# An antibody Fv against a Variovorax MarR family regulator

The antibody covers a surface of short strands and adjoining loops, where exposed phenylalanine, methionine and proline side chains lie among charged groups. This surface belongs to a MarR family transcriptional regulator from Variovorax, of which the sequence here may be a single domain.

Target: MTMEYLRHFAEQKLPCETFAALEIDALRVLRDAELIMAFIPPQDAVGHDSVNDKSAMVLTITKKGRQALREAFQRAGITGV

Starting design: VH: QVQLVQSGAEVKKPGSSVKVSCKASGGDFSRSTISWVRQAPGQGLEWMGWIKPKYGETNYAQKFQGRVIITADESSNTAYMELNSLKSEDTAVYYCAKIWQVYDDYNPNGSSDLLLIWGQGTMVTVSS VL: DIVLTQTPLSLPVSLGDQASISCRSSQSVLNSNGSENLHWYLQKPGQSPKLLIYKASNRFSGVPDRFSGSGSGTDFTLKISRVEAEDLGVYFCSQVTESIQFTFGAGTKLELK

All structures and changes in binding are computed, and none has been checked by measurement. Numbering runs sequentially along each chain, and binder residues are marked VH or VL. Each variant is built on the working design, the best one so far.

## The heavy-chain loops over the strands and their rim

The first variant changes VH arginine 31 to methionine in CDR-H1 and, in CDR-H3, tyrosine 103 to methionine, leucine 116 to serine and isoleucine 117 to valine. On the target, the arginine rests against Phe19, the tyrosine against Pro41 and Pro42, and the leucine against Phe39 and Met57, while the isoleucine grazes Pro15. This variant is predicted to bind less tightly than the starting design, which is kept. No reliable placement emerges. Lost nonpolar packing is a plausible cause, though no single mutation can be blamed.

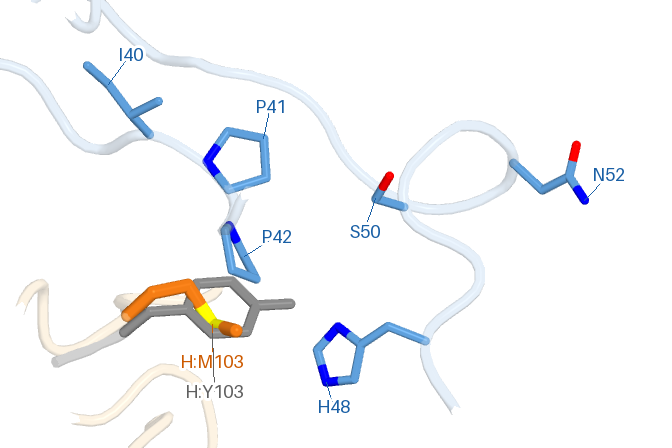
VH tyrosine 103 to methionine, with the old side chain gray, the new one orange, and target residues including Ile40, Pro41 and Pro42 blue. Dashes in these pictures mark polar contacts in a single prediction; only those that persist from model to model count as bonds in the text.

The next pairs VH glutamate 57 to lysine in CDR-H2 with VH asparagine 109 to tyrosine in CDR-H3. Neither original residue has a lasting contact with the target. Predicted binding improves, and this becomes the working design. VH Tyr109 lies against target Pro42 and hydrogen-bonds to target Asp44, whereas VH Lys57 only brushes target Val51. The Fv shifts, engaging the target's Val51 loop while giving up backbone hydrogen bonds at the VH N-terminus and the salt bridge from VH Asp105 to target Arg31. Aromatic rings stack well on proline, so the tyrosine is the likelier contributor, although the pair does not isolate it.

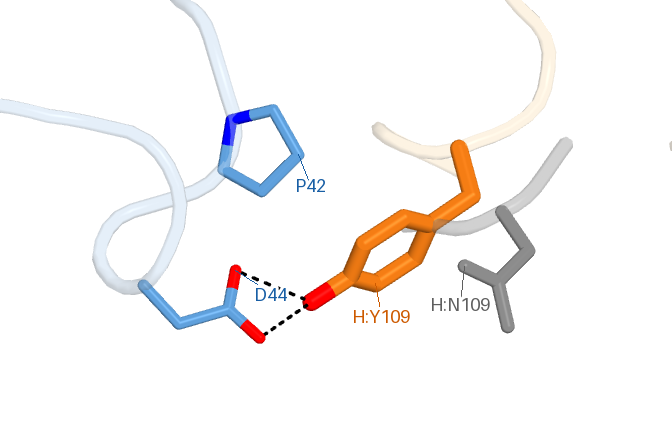
VH asparagine 109 to tyrosine, beside target Pro42 and Asp44.

VH tyrosine 55 to phenylalanine removes a CDR-H2 hydroxyl that bonds to target Asp53 and the backbone of target Ser50. The phenylalanine form is predicted to perform better and is carried forward. Its ring still covers target Ser50 and Val51. Nearby, VH Arg31 gains a salt bridge to target Asp49 and VH Lys52 bonds to the target Val51 backbone, while VH Lys54 parts from target Asp53. Removing the hydroxyl may let these polar neighbors find a better arrangement.

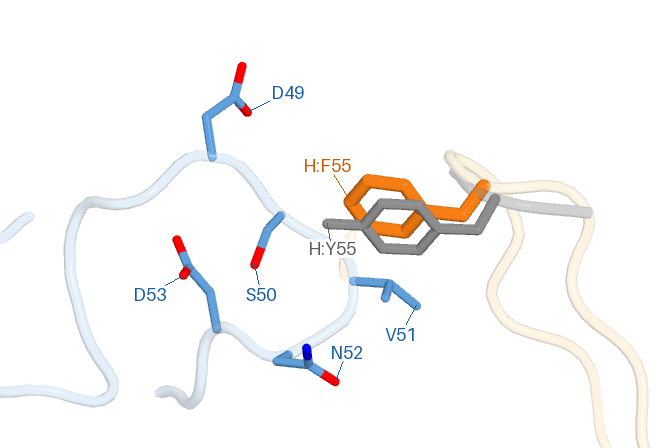
VH tyrosine 55 to phenylalanine, against the target loop from Asp49 to Asp53.

## Around target Pro42 and Asp44

VH serine 32 to isoleucine comes with VH proline 108 to valine. The CDR-H1 serine skims target Glu17 and Phe19, and the CDR-H3 proline sits on target Pro42. This binder is expected to bind far less avidly than the working design and is dropped. It has no dependable pose, so crowding at VH position 32 and a less rigid CDR-H3 are only conjectures.

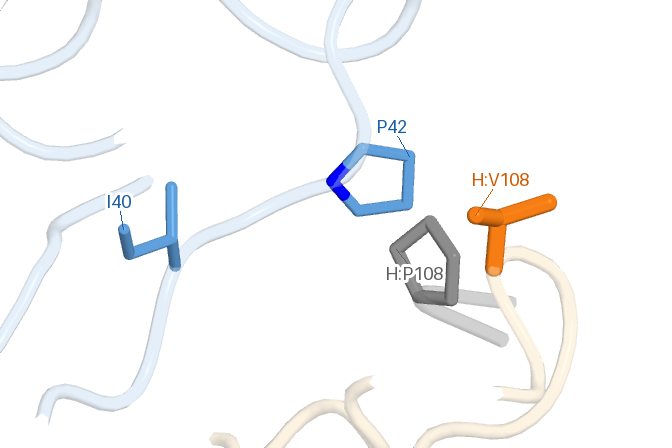
VH proline 108 to valine, near target Ile40 and Pro42.

VH phenylalanine 55 to aspartate and VH tyrosine 109 to asparagine replace the ring on target Ser50 and Val51 and the ring on target Pro42 and Asp44. Together they sharply lower predicted affinity, and neither is kept. The complex cannot be modelled with confidence. Small polar groups probably cannot replace the lost packing, and the aspartate would face an already acidic loop.

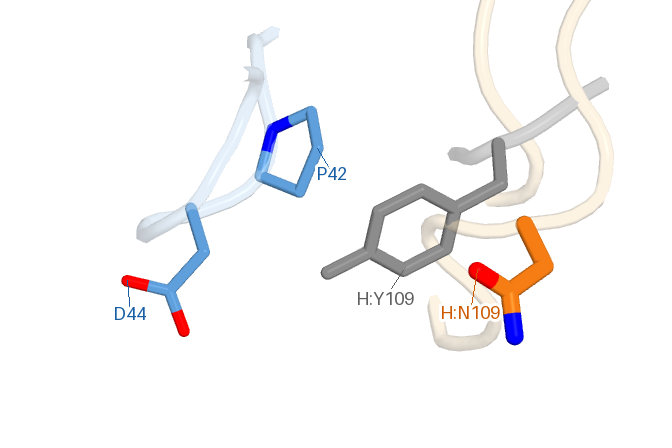
VH tyrosine 109 to asparagine, beside target Pro42 and Asp44.

Another variant combines VH lysine 54 to glycine with VH proline 108 to isoleucine. The lysine forms a salt bridge with target Asp49, and the proline meets target Pro42. The variant shows greatly reduced computed binding and is set aside, again without a trustworthy pose. Both replacements of VH Pro108 fare badly, which suggests that its ring shapes the loop, but each has a companion mutation that could be responsible.

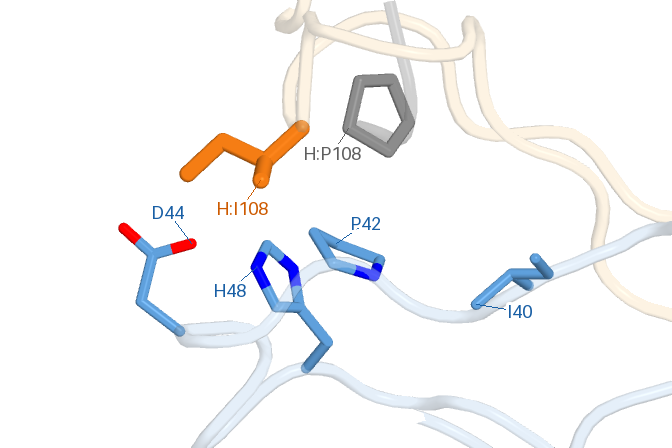
VH proline 108 to isoleucine, with target Ile40, Pro42, Asp44 and His48.

VH tyrosine 109 to lysine changes only the residue that spans target Pro42 and Asp44. Taken alone, this mutation is expected to make binding far less tight, so the tyrosine stays. The lysine finds no stable partner, despite the negative charge on target Asp44. The Fv shifts and loses polar links to target Asp49 and Val51. The tyrosine's ring and hydroxyl appear to provide an anchor that a flexible cation cannot.

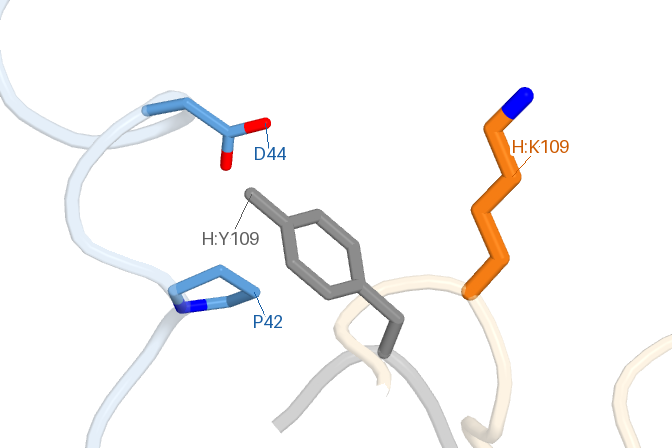
VH tyrosine 109 to lysine, beside target Pro42 and Asp44.

## The strand face at target Glu17, Phe39 and Met57

VH leucine 116 to phenylalanine enlarges a residue at the base of CDR-H3 that leans on target Met57. Modelled binding deteriorates markedly, and the leucine is retained. The phenylalanine still meets the same methionine, and VH Trp100 even gains contact with target Phe39. The contacts do not explain the loss.

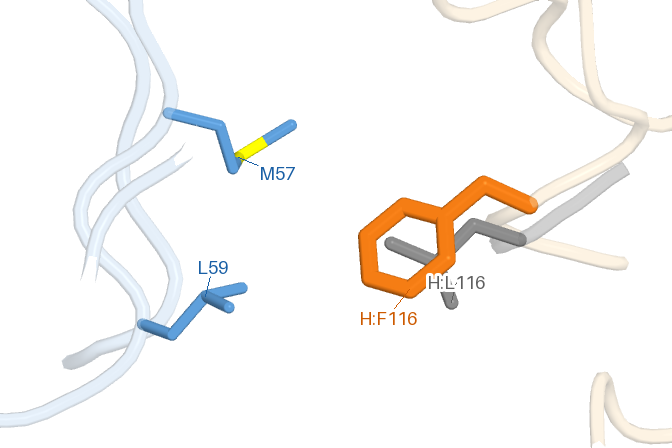
VH leucine 116 to phenylalanine, near target Met57 and Leu59.

VH tyrosine 103 to asparagine shortens a side chain that lies along the target from Phe39 to Pro42. The asparagine form is predicted to perform worse and is not adopted. It reaches only Pro42 of that stretch, and the repositioned Fv loses its salt bridges to target Asp49. This extended nonpolar patch probably needs a broad ring to cover it.

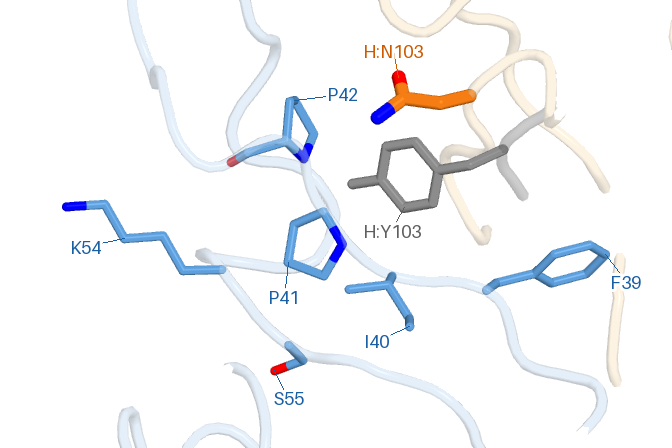
VH tyrosine 103 to asparagine, along target Phe39, Ile40, Pro41 and Pro42.

VH serine 32 to threonine adds a methyl group to a residue in glancing contact with target Glu17 and Phe19. The resulting binder is expected to bind much less avidly, and the serine remains. No convincing pose is found. Together with the earlier isoleucine variant, this suggests that the position has little room for a β-branched side chain.

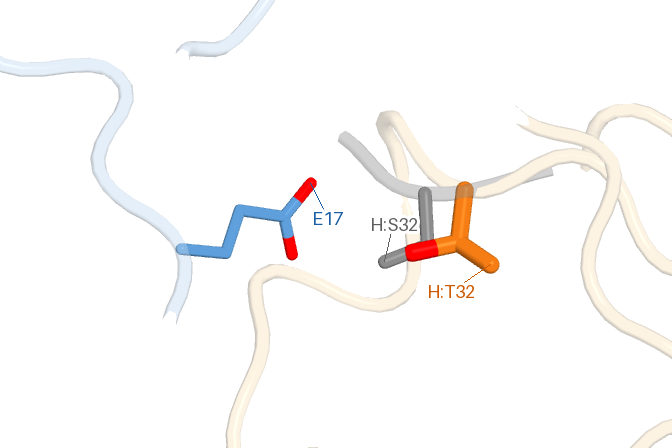
VH serine 32 to threonine, next to target Glu17.

The next variant changes VH phenylalanine 55 to aspartate, tryptophan 100 to phenylalanine, valine 102 to isoleucine and tyrosine 109 to asparagine. On the target, the tryptophan touches Glu17 and Met57 and the valine touches Phe39, while the other two cover the Val51 loop and the Pro42 region. The combination lowers predicted affinity and is discarded. In a shifted pose, VH Phe100 spreads over target Phe39 and Ser55 to Met57, and VH Ile102 stays on target Phe39, but VH Asp55 and Asn109 disengage. The loss is milder than with those last two mutations alone, so the central substitutions may partly compensate.

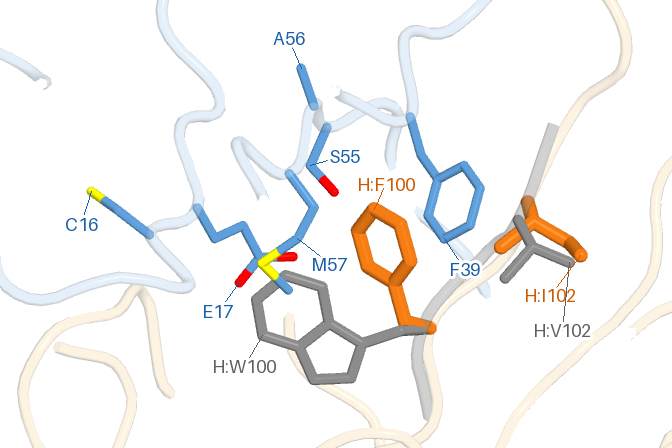
VH tryptophan 100 to phenylalanine and valine 102 to isoleucine, over target Glu17, Phe39, Ser55, Ala56 and Met57.

## CDR-H3 and its neighboring loops

VH lysine 52 to tryptophan is paired with VH aspartate 105 to tyrosine. The lysine bonds to the backbone of target Val51, close to the like charge of target Lys54, and the aspartate just reaches target Arg31 and Ala38. The variant shows much weaker predicted binding and is left behind. Its placement is uncertain, but any relief of repulsion is presumably outweighed by the lost hydrogen bond or the added bulk.

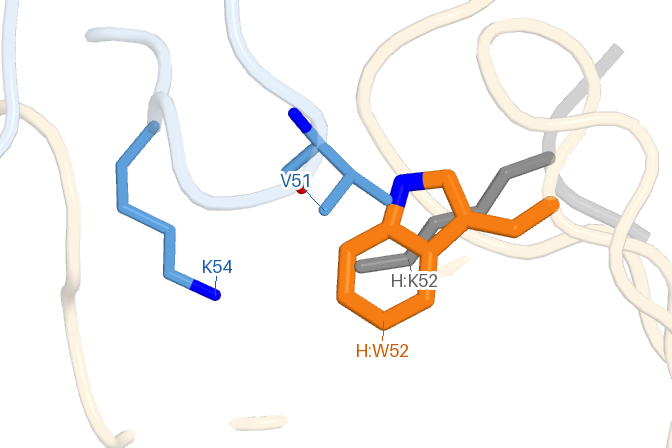
VH lysine 52 to tryptophan, laid onto the working design's pose near target Val51 and Lys54.

VH glycine 110 to alanine in CDR-H3 and VL asparagine 37 to serine in CDR-L1 alter residues with no persistent hold on the target. This variant is predicted to bind more tightly, and it becomes the working design. Neither new residue engages the target, but VH Asp105 recovers its salt bridge with target Arg31. The effect seems indirect, perhaps through the shape of CDR-H3, and cannot be assigned to either mutation.

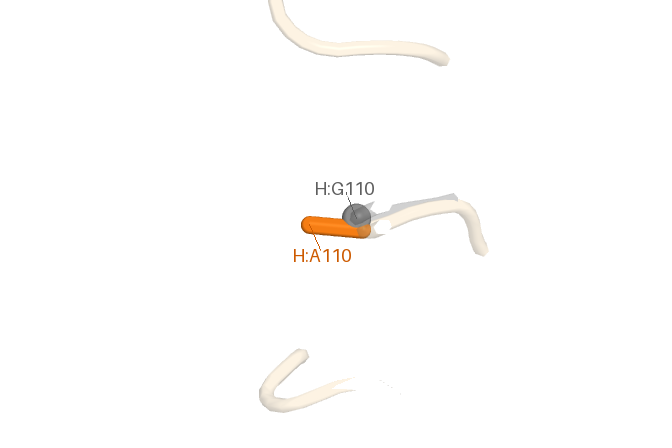
VH glycine 110 to alanine, with no target residue near enough to draw.

Within CDR-H3, VH tryptophan 100 to histidine comes with glutamine 101 to proline and leucine 114 to isoleucine. The tryptophan lies on target Glu17 and Met57, the glutamine meets target Lys54, and the leucine has no regular partner. Computed binding improves, and all three are kept. VH His100 retains target Met57, VH Pro101 grazes target Phe39, and VH Ile114 stays unengaged. The VH N-terminus gains contacts with target Leu14 and Met57, and VH Arg31 pairs with target Asp53. A smaller ring and a stiffer loop may help the surrounding surfaces settle together.

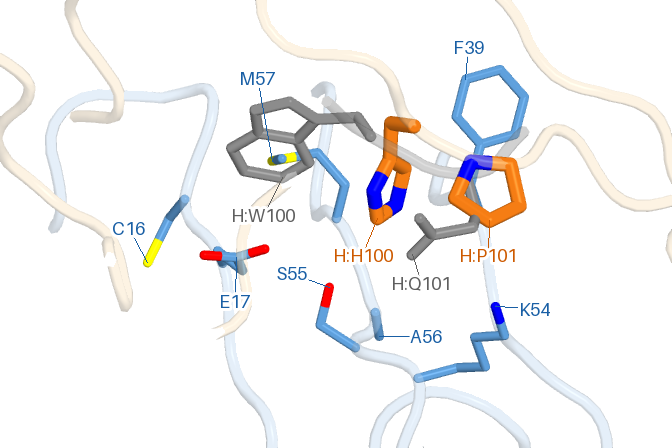
VH tryptophan 100 to histidine and glutamine 101 to proline, with target Glu17, Phe39, Lys54, Ser55 and Met57.

## The flanks at target Val51 and Leu59

A further variant changes VH phenylalanine 55 to tyrosine, proline 101 to arginine, tyrosine 109 to aspartate and leucine 116 to phenylalanine. On the target, the phenylalanine covers Val51, the proline brushes Phe39, the tyrosine holds Pro42 and Asp44, and the leucine meets Phe39 and Met57. This form is predicted to perform worse, so the working design stands. VH Tyr55 restores hydrogen bonds to target Ser50 and Asp53, VH Phe116 touches target Pro15 and Met57, and VH Arg101 makes little contact. VH Asp109 scarcely reaches target Pro42, and the VH N-terminus loosens. Repulsion from target Asp44 may contribute, and earlier single mutations already disfavor tyrosine at VH 55 and phenylalanine at VH 116.

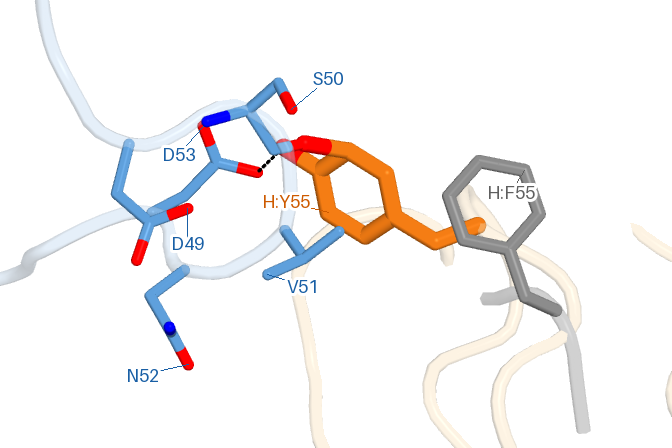
VH phenylalanine 55 to tyrosine, beside target Ser50, Val51 and Asp53.

VH glycine 26 to arginine and VH phenylalanine 55 to leucine are combined with two CDR-L2 mutations, VL phenylalanine 60 to methionine and VL serine 61 to proline. The VH residues skim target Glu17 and cover target Val51, respectively. VL Phe60 rests on target Phe39 and Leu59, and VL Ser61 on target Met37 and Leu59. The set raises predicted affinity and is adopted. VH Leu55 and VL Met60 keep their predecessors' partners, VL Pro61 extends its contacts to target Thr60, and VH Arg26 has no consistent partner. A closer nonpolar fit by CDR-L2 is a reasonable explanation, but no mutation is isolated.

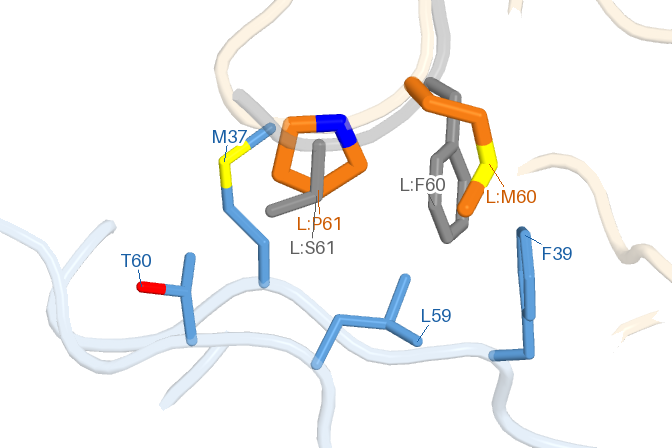
VL serine 61 to proline and phenylalanine 60 to methionine, against target Met37, Phe39, Leu59 and Thr60.

## The whole interface

This last variant is the best overall and is predicted to bind far better than the starting design. It carries VH Arg26, Leu55, Lys57, His100, Pro101, Tyr109, Ala110 and Ile114, with VL Ser37, Met60 and Pro61.

Final design: VH: QVQLVQSGAEVKKPGSSVKVSCKASRGDFSRSTISWVRQAPGQGLEWMGWIKPKLGKTNYAQKFQGRVIITADESSNTAYMELNSLKSEDTAVYYCAKIHPVYDDYNPYASSDILLIWGQGTMVTVSS VL: DIVLTQTPLSLPVSLGDQASISCRSSQSVLNSNGSESLHWYLQKPGQSPKLLIYKASNRMPGVPDRFSGSGSGTDFTLKISRVEAEDLGVYFCSQVTESIQFTFGAGTKLELK

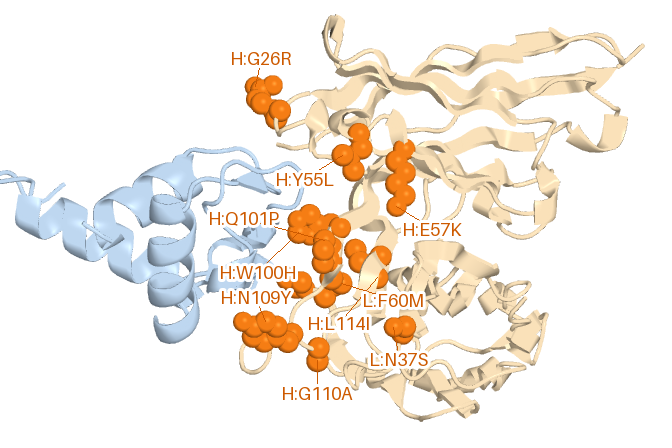
The final complex, with the target pale blue, the binder pale orange, and side chains that differ from the start as orange spheres.

The predictions favor aromatic cover around target Pro42, most clearly from VH Tyr103 and from VH Tyr109, which also hydrogen-bonds to target Asp44. The strand face at target Met37, Phe39, Met57 and Leu59 takes largely nonpolar partners: VH Val102 and Leu116 and VL Tyr54, Met60 and Pro61. VH His100 joins them and bonds to target Ser55. Target Val51 is best served by a hydrophobic side chain without a hydroxyl at VH 55, while the acidic target Glu17 and Asp53 pair with VH Lys98 and Arg31.

The predictions argue against giving up either CDR-H3 tyrosine at the Pro42 patch, branching at VH Ser32, or enlarging VH Leu116 to phenylalanine. On the weaker evidence of combined mutations, they also favor keeping VH Pro108 and Lys52 and avoiding aspartate at VH 55 and 109, where the target already presents acidic groups.